Designing a minibinder against a DUF2524 family protein

How does a small protein hold on to a helical surface where oily and charged side chains lie side by side? The site on this target, a DUF2524 family protein from Bacillaceae, mixes leucines, alanines and aromatic rings with arginines, glutamines and a glutamate. A binder has to cover the nonpolar parts without leaving the polar ones cut off from both water and a partner.

The target sequence, which may be a single domain of the protein: MATRQSVEEHIQVCENSIVSAREQYEKAGMQEHYNEEEYTSSLQQLETAYNDLAKLAFSCNSQQRERLHRMRLQLQQLQNSMILRGH

The starting design, a minibinder of 84 residues: SPVGHLNILLYLIWLVELLNDDPEGKKYAREIVELLQEGKITPEEAERLEEIFDKLIEANKDKEEVKEIIKGMREALEAIKAAQ

In silico complex, binder last:
């Protein structure tokens, strides 16, 4: 059973995972520092966070849903970049 | 590749917000969550998802955003099927 604080914590985890995955992807794309293992780990974190968030979507309040919507847009941009790179 | 599964889940979050006051629509959205599996979706599950997509569009003709969401989910489902 998810409390409001528990939902907020899961949203925060998902947001942090998006930031981590974006940073690793951008480093690889800019040829600064590429780490295949870190990139793969970031994708796994992202998938786990998404599954948790999808389950929580039915319990979010309006403010939390708005935050999830904004995160979806950020993730869509990242996923589009990943597809173009072939990961 | 989890990209297709992630995209469906992303659109699902948006869909639940739009259907917040629609218990029948949220029941369908919950079924989409239950049908999603990383890596593989059986032909039977894919057929059920398409049926759910059709029902959601039919029930929500007055919400253009639902059409956009379902289009995105269909594209993601095709990507999942192609990767299997």
């Amino acid at each position: 059973m998810a409390t409001r604080q528990s939902v907020e914590e899961h949203i925060q985890v998902c947001e942090n995972s998006i930031v981590s995955a974006r940073e690793q992807y951008e480093k690889a794309g800019m040829q600064e520092h590429y780490n295949e293992e870190e990139y793969t780990s970031s994708l796994q974190q992202l998938e786990t966070a998404y599954n948790d968030l999808a389950k929580l979507a039915f319990s979010c309040n309006s403010q939390q849903r708005e935050r999830l919507h904004r995160m979806r847009l950020q993730l869509q941009q990242l996923q589009n970049s990943m597809i173009l790179r072939g990961h | 590749s989890p990209v297709g599964h992630l995209n469906i889940l992303l659109y699902l979050i948006w869909l639940v917000e739009l259907l917040n006051d629609d218990p029948e629509g949220k029941k369908y959205a919950r079924e989409i969550v239950e049908l999603l599996q990383e890596g593989k979706i059986t032909p039977e599950e894919a057929e059920r998802l398409e049926e759910i997509f059709d029902k959601l569009i039919e029930a929500n003709k007055d919400k253009e955003e639902v059409k956009e969401i379902i289009k995105g989910m269909r594209e993601a489902l095709e990507a999942i099927k192609a990767a299997q």

Every complex described here is a computer model, and every outcome is a prediction rather than a measurement. Each variant is made from, and compared with, the best design so far, called the reference. Edits always refer to binder residues.

1. What happens when N7Q, L12I and E17N are made together? All three sit in the binder's first helix, where they lengthen an amide, move a branch point and remove a negative charge. The starting design has no reliable placement on the target, so the old residues have no assignable contacts. The variant is a poorer predicted binder, and the start remains the reference. Its placement is also uncertain, so contacts cannot explain the difference.

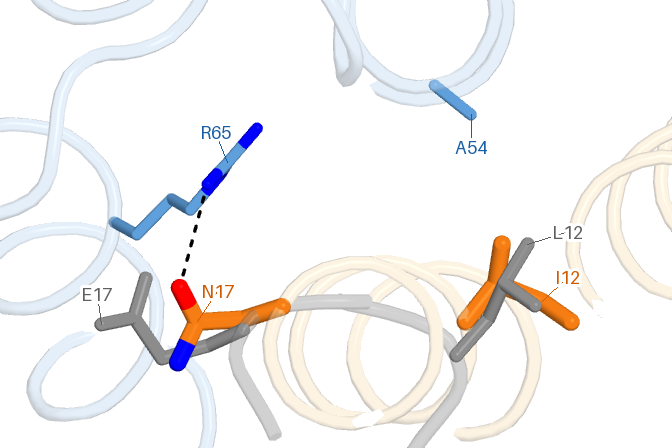
Binder edits E17N and L12I are shown with target Ala54 and Arg65, with old side chains in gray, new ones in orange and target residues in blue. These views use one predicted model apiece and draw its polar contacts as dashes; some don't hold up in repeat predictions, and the text doesn't count them.

2. How does the pair L10H and R30K fare? Leu10 in the binder's first helix becomes a more polar histidine, and Arg30 in the second helix keeps its positive charge as lysine. Neither old residue has a known partner. The calculation disfavors the variant, and the edits are dropped. No dependable complex emerges to show which one is responsible.

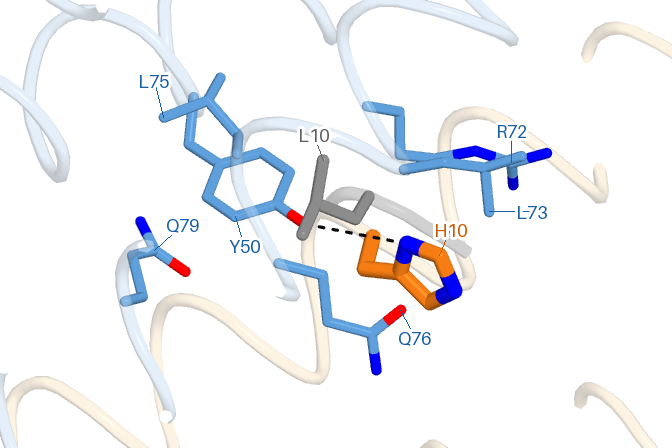
Binder edit L10H is shown with target Tyr50, Arg72, Gln76 and Gln79.

3. What do L6W and E17M do? In the binder's first helix, Leu6 gives way to a large aromatic ring and Glu17 to an uncharged, flexible chain, again with no earlier contacts to go by. Predicted binding is reduced, and the reference stays. The helix is now more hydrophobic, but these edits do not give it a definite seat on the target.

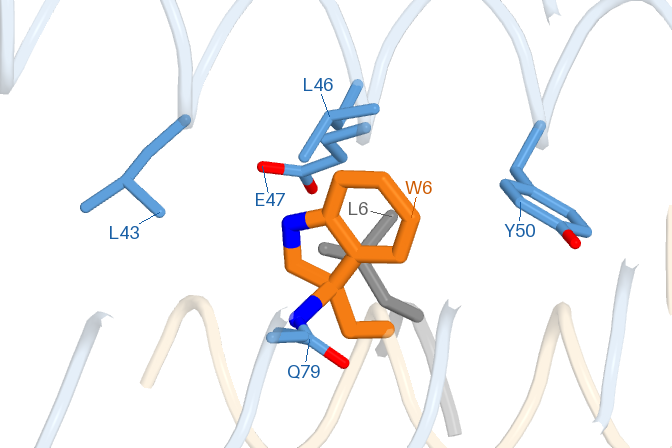
Binder edit L6W is shown with target Leu43, Leu46, Glu47 and Tyr50.

4. What comes of combining V3Y, L10F and R30K? Aromatic rings replace the binder's Val3 and Leu10 in the first helix, and lysine replaces Arg30 in the second, all at positions whose partners are undefined. The predicted effect is negative, so none is kept. The complex is still unresolved, and the cause is unclear.

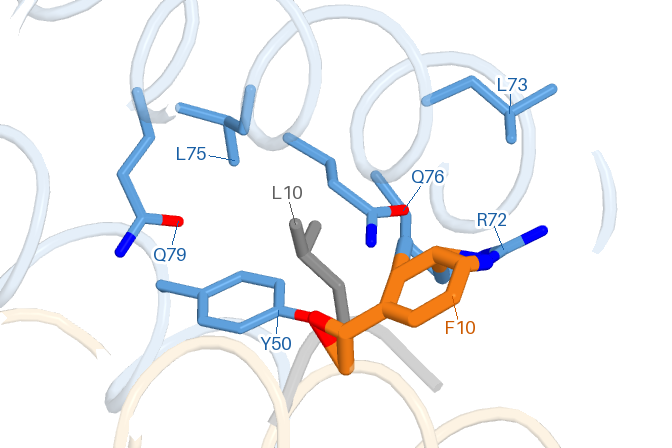
Binder edit L10F is shown with target Tyr50, Arg72, Leu75 and Gln76.

5. What happens with L6M and L10M? Two leucines a turn apart on the binder's first helix, neither with established contacts, become methionines. The variant is a far better predicted binder and becomes the reference. The model now places the binder clearly: Met6 rests against target Leu46, Glu47 and Tyr50, and Met10 against target Tyr50 and Gln76. Methionine is nonpolar like leucine but unbranched and more flexible, which may let the pair fit around the tyrosine ring. The edits arrive together, so neither can be credited alone.

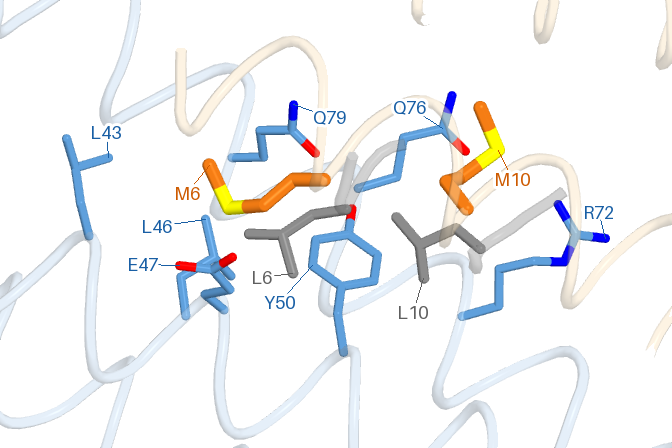
Binder edits L6M and L10M are shown with target Leu46, Glu47, Tyr50 and Gln76.

6. How does the design respond to M10I, I13Y and K26W? In the reference, binder Met10 meets target Tyr50 and Gln76, while Ile13, a turn further on, lies against target Leu53, Ala54 and Arg72. Binder Lys26, in the second helix, only grazes target Phe58. Predicted binding is greatly reduced, and the reference stands. The variant cannot be reliably placed. Tyrosine may be too large for the space beside target Ala54, though the shorter reach at position 10 or the bulk at position 26 could also contribute.

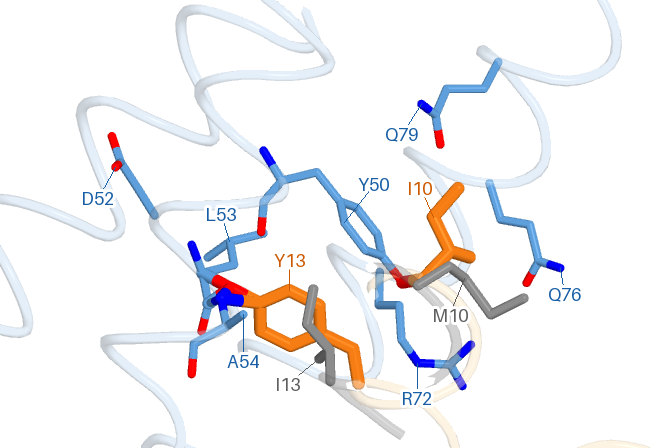
Binder edits I13Y and M10I are shown with target Tyr50, Leu53, Ala54, Arg72 and Gln76.

7. What is the effect of H5L with E17N? On the first helix, binder His5 lies against target Glu47 and hydrogen-bonds to it. Binder Glu17 touches target Leu68, His69 and Arg72 and forms a salt bridge with that arginine. The pair is predicted to impair binding severely and is discarded. No clear binding arrangement survives. Leucine cannot supply the hydrogen bond and asparagine cannot form the salt bridge, so either loss, or both, may be the cause.

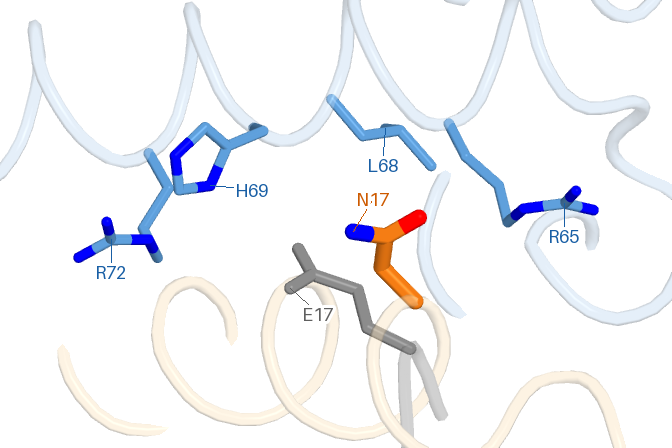
Binder edit E17N is shown with target Arg65, Leu68, His69 and Arg72.

8. What does M6W do by itself? Binder Met6 occupies the patch formed by target Leu46, Glu47 and Tyr50. The calculation strongly disfavors the variant, so methionine stays. With tryptophan the binder loses its defined position, and here a single edit accounts for the result. Hydrophobic character alone seems insufficient: a broad, rigid ring probably cannot fit where a slender chain does.

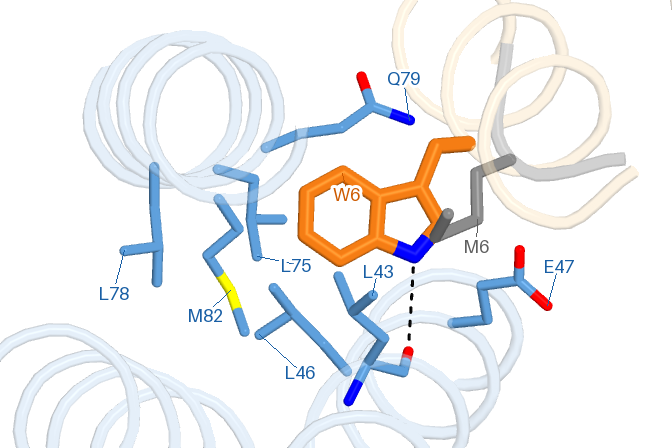
Binder edit M6W is shown with target Leu43, Leu46, Glu47 and Gln79.

9. How do I13S and N20E fare together? Binder Ile13 covers target Leu53, Ala54 and Arg72, while Asn20, at the end of the first helix, touches and hydrogen-bonds to target Arg65. This is a far poorer predicted binder, and the reference is retained. The model offers no trustworthy new contacts. A small, polar serine would probably leave the nonpolar patch uncovered, but this variant cannot separate the two edits.

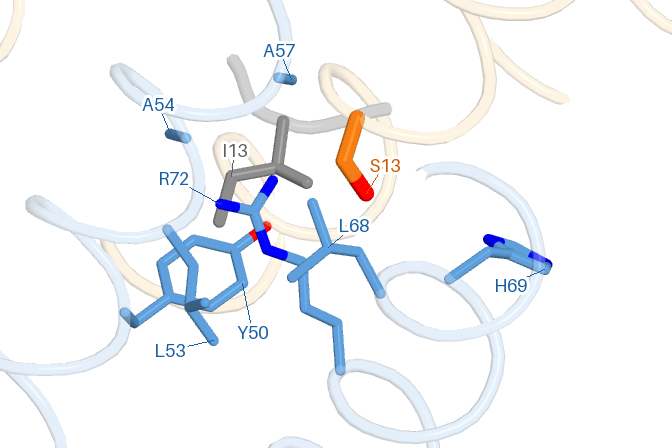
Binder edit I13S is shown with target Leu53, Ala54, Leu68 and Arg72.

10. What about N20E alone? The binder's Asn20, with its hydrogen bond to target Arg65, becomes a longer, negatively charged residue. Predicted binding is essentially unchanged, and the edit is not adopted. Glu20 only brushes target Asn61, Ser62 and Arg65 and forms no salt bridge, while binder Leu12 gains contact with target Phe58. The loss and the gain may roughly cancel. This result also points to I13S as the main source of the previous variant's decline.

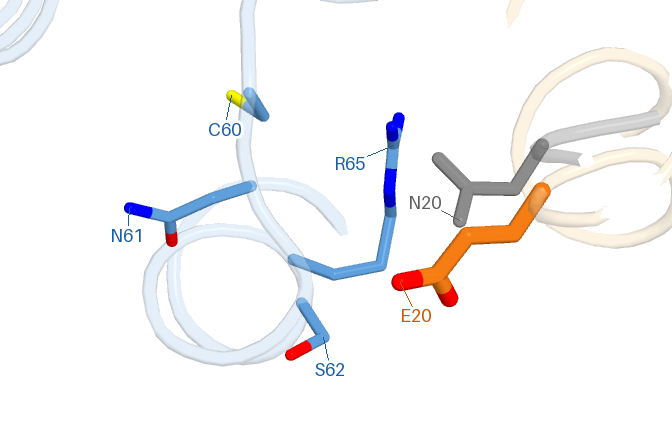
Binder edit N20E is shown with target Cys60, Asn61, Ser62 and Arg65.

11. How does N20D compare with the reference? Binder Asn20, still hydrogen-bonded to target Arg65, is replaced by an acid of nearly the same size and shape. Predicted binding is improved, and this variant becomes the reference. Asp20 stays against Arg65 and now forms a salt bridge with it. Since glutamate brings the same charge without the benefit, the likely explanation is geometric, with the shorter chain holding its carboxylate where the arginine can meet it.

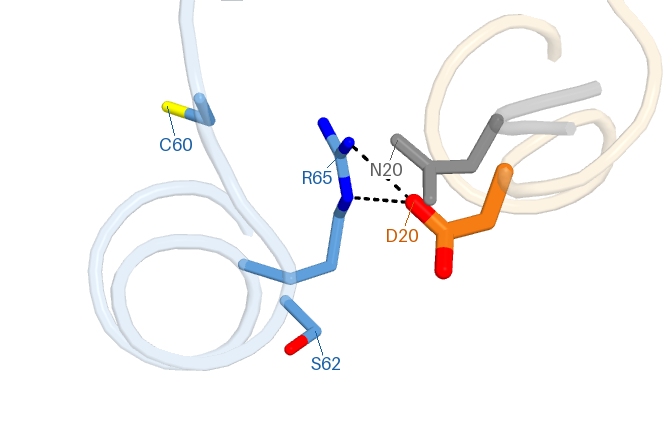
Binder edit N20D is shown with target Cys60, Ser62 and Arg65.

12. What follows from I13L and L36A? In the current reference, binder Ile13 nestles among target Leu53, Ala54, Leu68 and Arg72. Binder Leu36, in the second helix, makes no lasting contact with the target. The predicted effect is strongly negative, and both edits are dropped. The binder's position becomes uncertain. The patch may need isoleucine's particular branching, or trimming Leu36 may weaken the binder's own fold, and the result does not distinguish these possibilities.

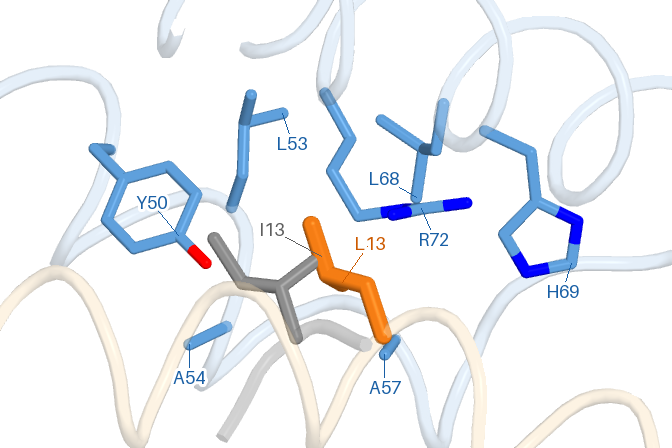
Binder edit I13L is shown with target Leu53, Ala54, Leu68 and Arg72.

13. What happens when M10D and K26E add two acids? Binder Met10 leans on target Tyr50 and Gln76, and binder Lys26 sits close to target Arg65, which shares its positive charge. Predicted binding is sharply reduced, leaving the reference in place. There is no well-defined complex to inspect. Reversing the charge at position 26 should in principle ease repulsion, so the likelier problem is a short, charged aspartate where methionine covers an aromatic ring, although that edit is not tested alone.

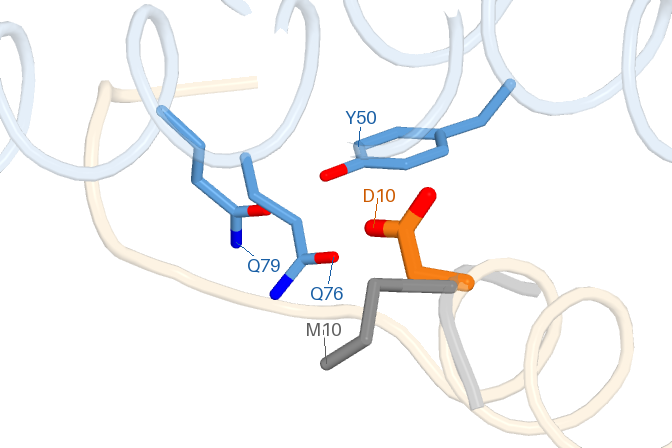
Binder edit M10D is shown with target Tyr50, Gln76 and Gln79, with the variant laid onto the earlier design's pose.

14. What do D20L, K26M and A79E do in combination? Binder Asp20 holds a salt bridge to target Arg65, Lys26 puts a like charge near that same arginine, and Ala79, in the binder's fourth helix, has no consistent target partner. The variant is favored by the calculation and becomes the reference. Leu20 lies against target Cys60, Ser62 and Arg65, Met26 meets target Phe58, and Glu79 stays out of the interface. Elsewhere, binder Met10 reaches target Arg72, Leu12 meets target Phe58, and Glu17 gains a backbone hydrogen bond with target Arg65. Broader packing and the removal of a repulsive charge may outweigh the lost salt bridge, but each edit's share is unknown.

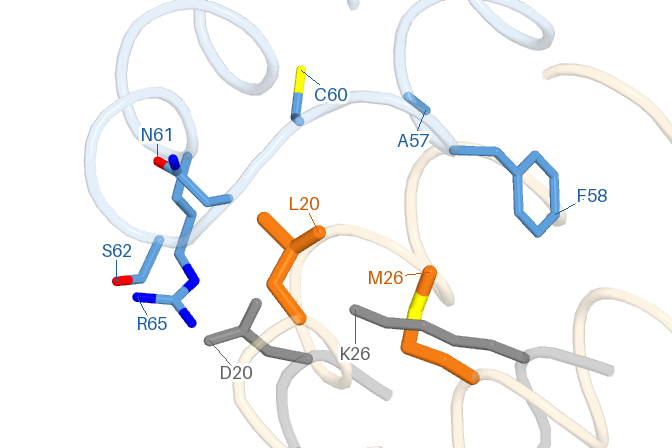
Binder edits D20L and K26M are shown with target Phe58, Cys60, Ser62 and Arg65.

15. How does the first helix respond to M6R, L9V and E17K? Binder Met6 touches target Leu46, Glu47 and Tyr50, and Leu9 touches target Tyr50 and Asn51. Binder Glu17 lies along target Leu68, His69 and Arg72, with a salt bridge to Arg72, a hydrogen bond to His69 and a backbone hydrogen bond with Arg65. The variant is a much poorer predicted binder and is set aside. It has no settled position on the target. Lysine would put a positive charge beside Arg72, arginine would bring charge onto a partly nonpolar patch, and valine has less reach than leucine, so all three may contribute.

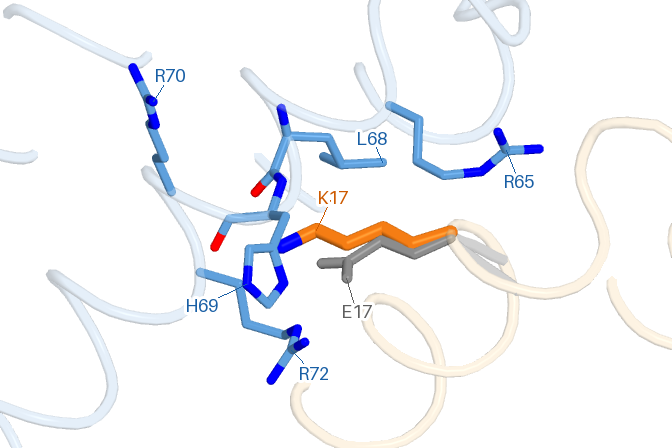
Binder edit E17K is shown with target Arg65, Leu68, His69 and Arg72, with the variant laid onto the earlier design's pose.

16. What results from N7L and I13Q? On the first helix, binder Asn7 hydrogen-bonds to target Gln79, and Ile13 sits among target Leu53, Ala54, Leu68 and Arg72. The pair is predicted to impair binding greatly and is not kept. The model no longer locates the binder with any certainty. A plausible reading is a double mismatch, with leucine unable to make the hydrogen bond and glutamine bringing a polar amide into largely nonpolar surroundings.

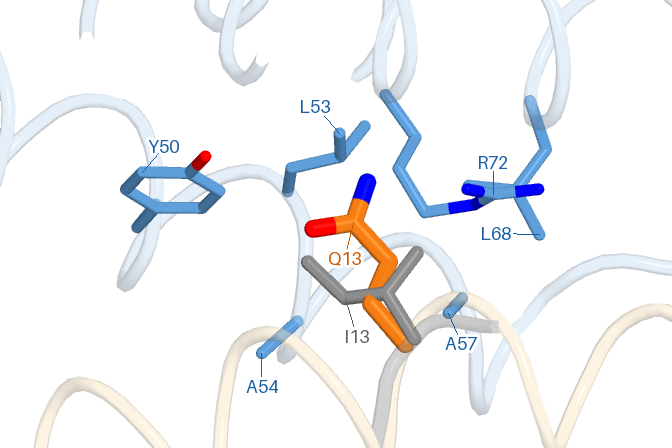
Binder edit I13Q is shown with target Leu53, Ala54, Leu68 and Arg72, with the variant laid onto the earlier design's pose.

The best design of the series is variant 14, a far better predicted binder than the start. It differs from the start by L6M, L10M, N20L, K26M and A79E, and its modelled interface is well defined.

Its sequence: SPVGHMNILMYLIWLVELLLDDPEGMKYAREIVELLQEGKITPEEAERLEEIFDKLIEANKDKEEVKEIIKGMREALEEIKAAQ

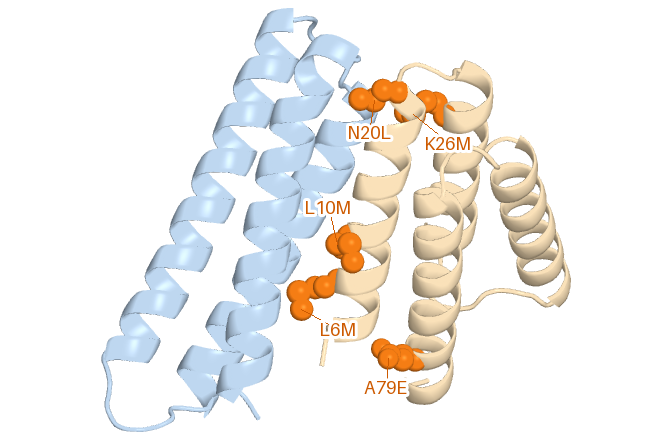
The whole final complex is shown with the target in pale blue, the binder in pale orange and the side chains that differ from the start as orange spheres.

What, then, does this target want from a binder? The predictions favor one helix that carries most of the interface on closely fitted nonpolar side chains. Flexible methionines at binder positions 6 and 10 join Leu9 around target Tyr50, and isoleucine at position 13 covers target Leu53, Ala54 and Leu68. Target Phe58 is surrounded by binder Leu12 and Val16 from the first helix and Met26, Ala29, Arg30 and Val33 from the second.

Around this core, the favored design gives polar groups matching partners. Binder His5 and Asn7 hydrogen-bond to target Glu47 and Gln79, respectively, while binder Glu17 and Asp21 form salt bridges with target Arg72 and Arg65. At position 20 the predictions favor either a short acid or, in company with Met26 and Glu79, a leucine, whereas glutamate brings no gain.

The clearest thing to avoid, according to the calculation, is tryptophan at position 6. With less certainty, because the edits come in combinations, the predictions also argue against replacing Ile13, even with leucine, putting charge at positions 6 or 10, removing the acid at position 17, or giving up the hydrogen bonds at positions 5 and 7.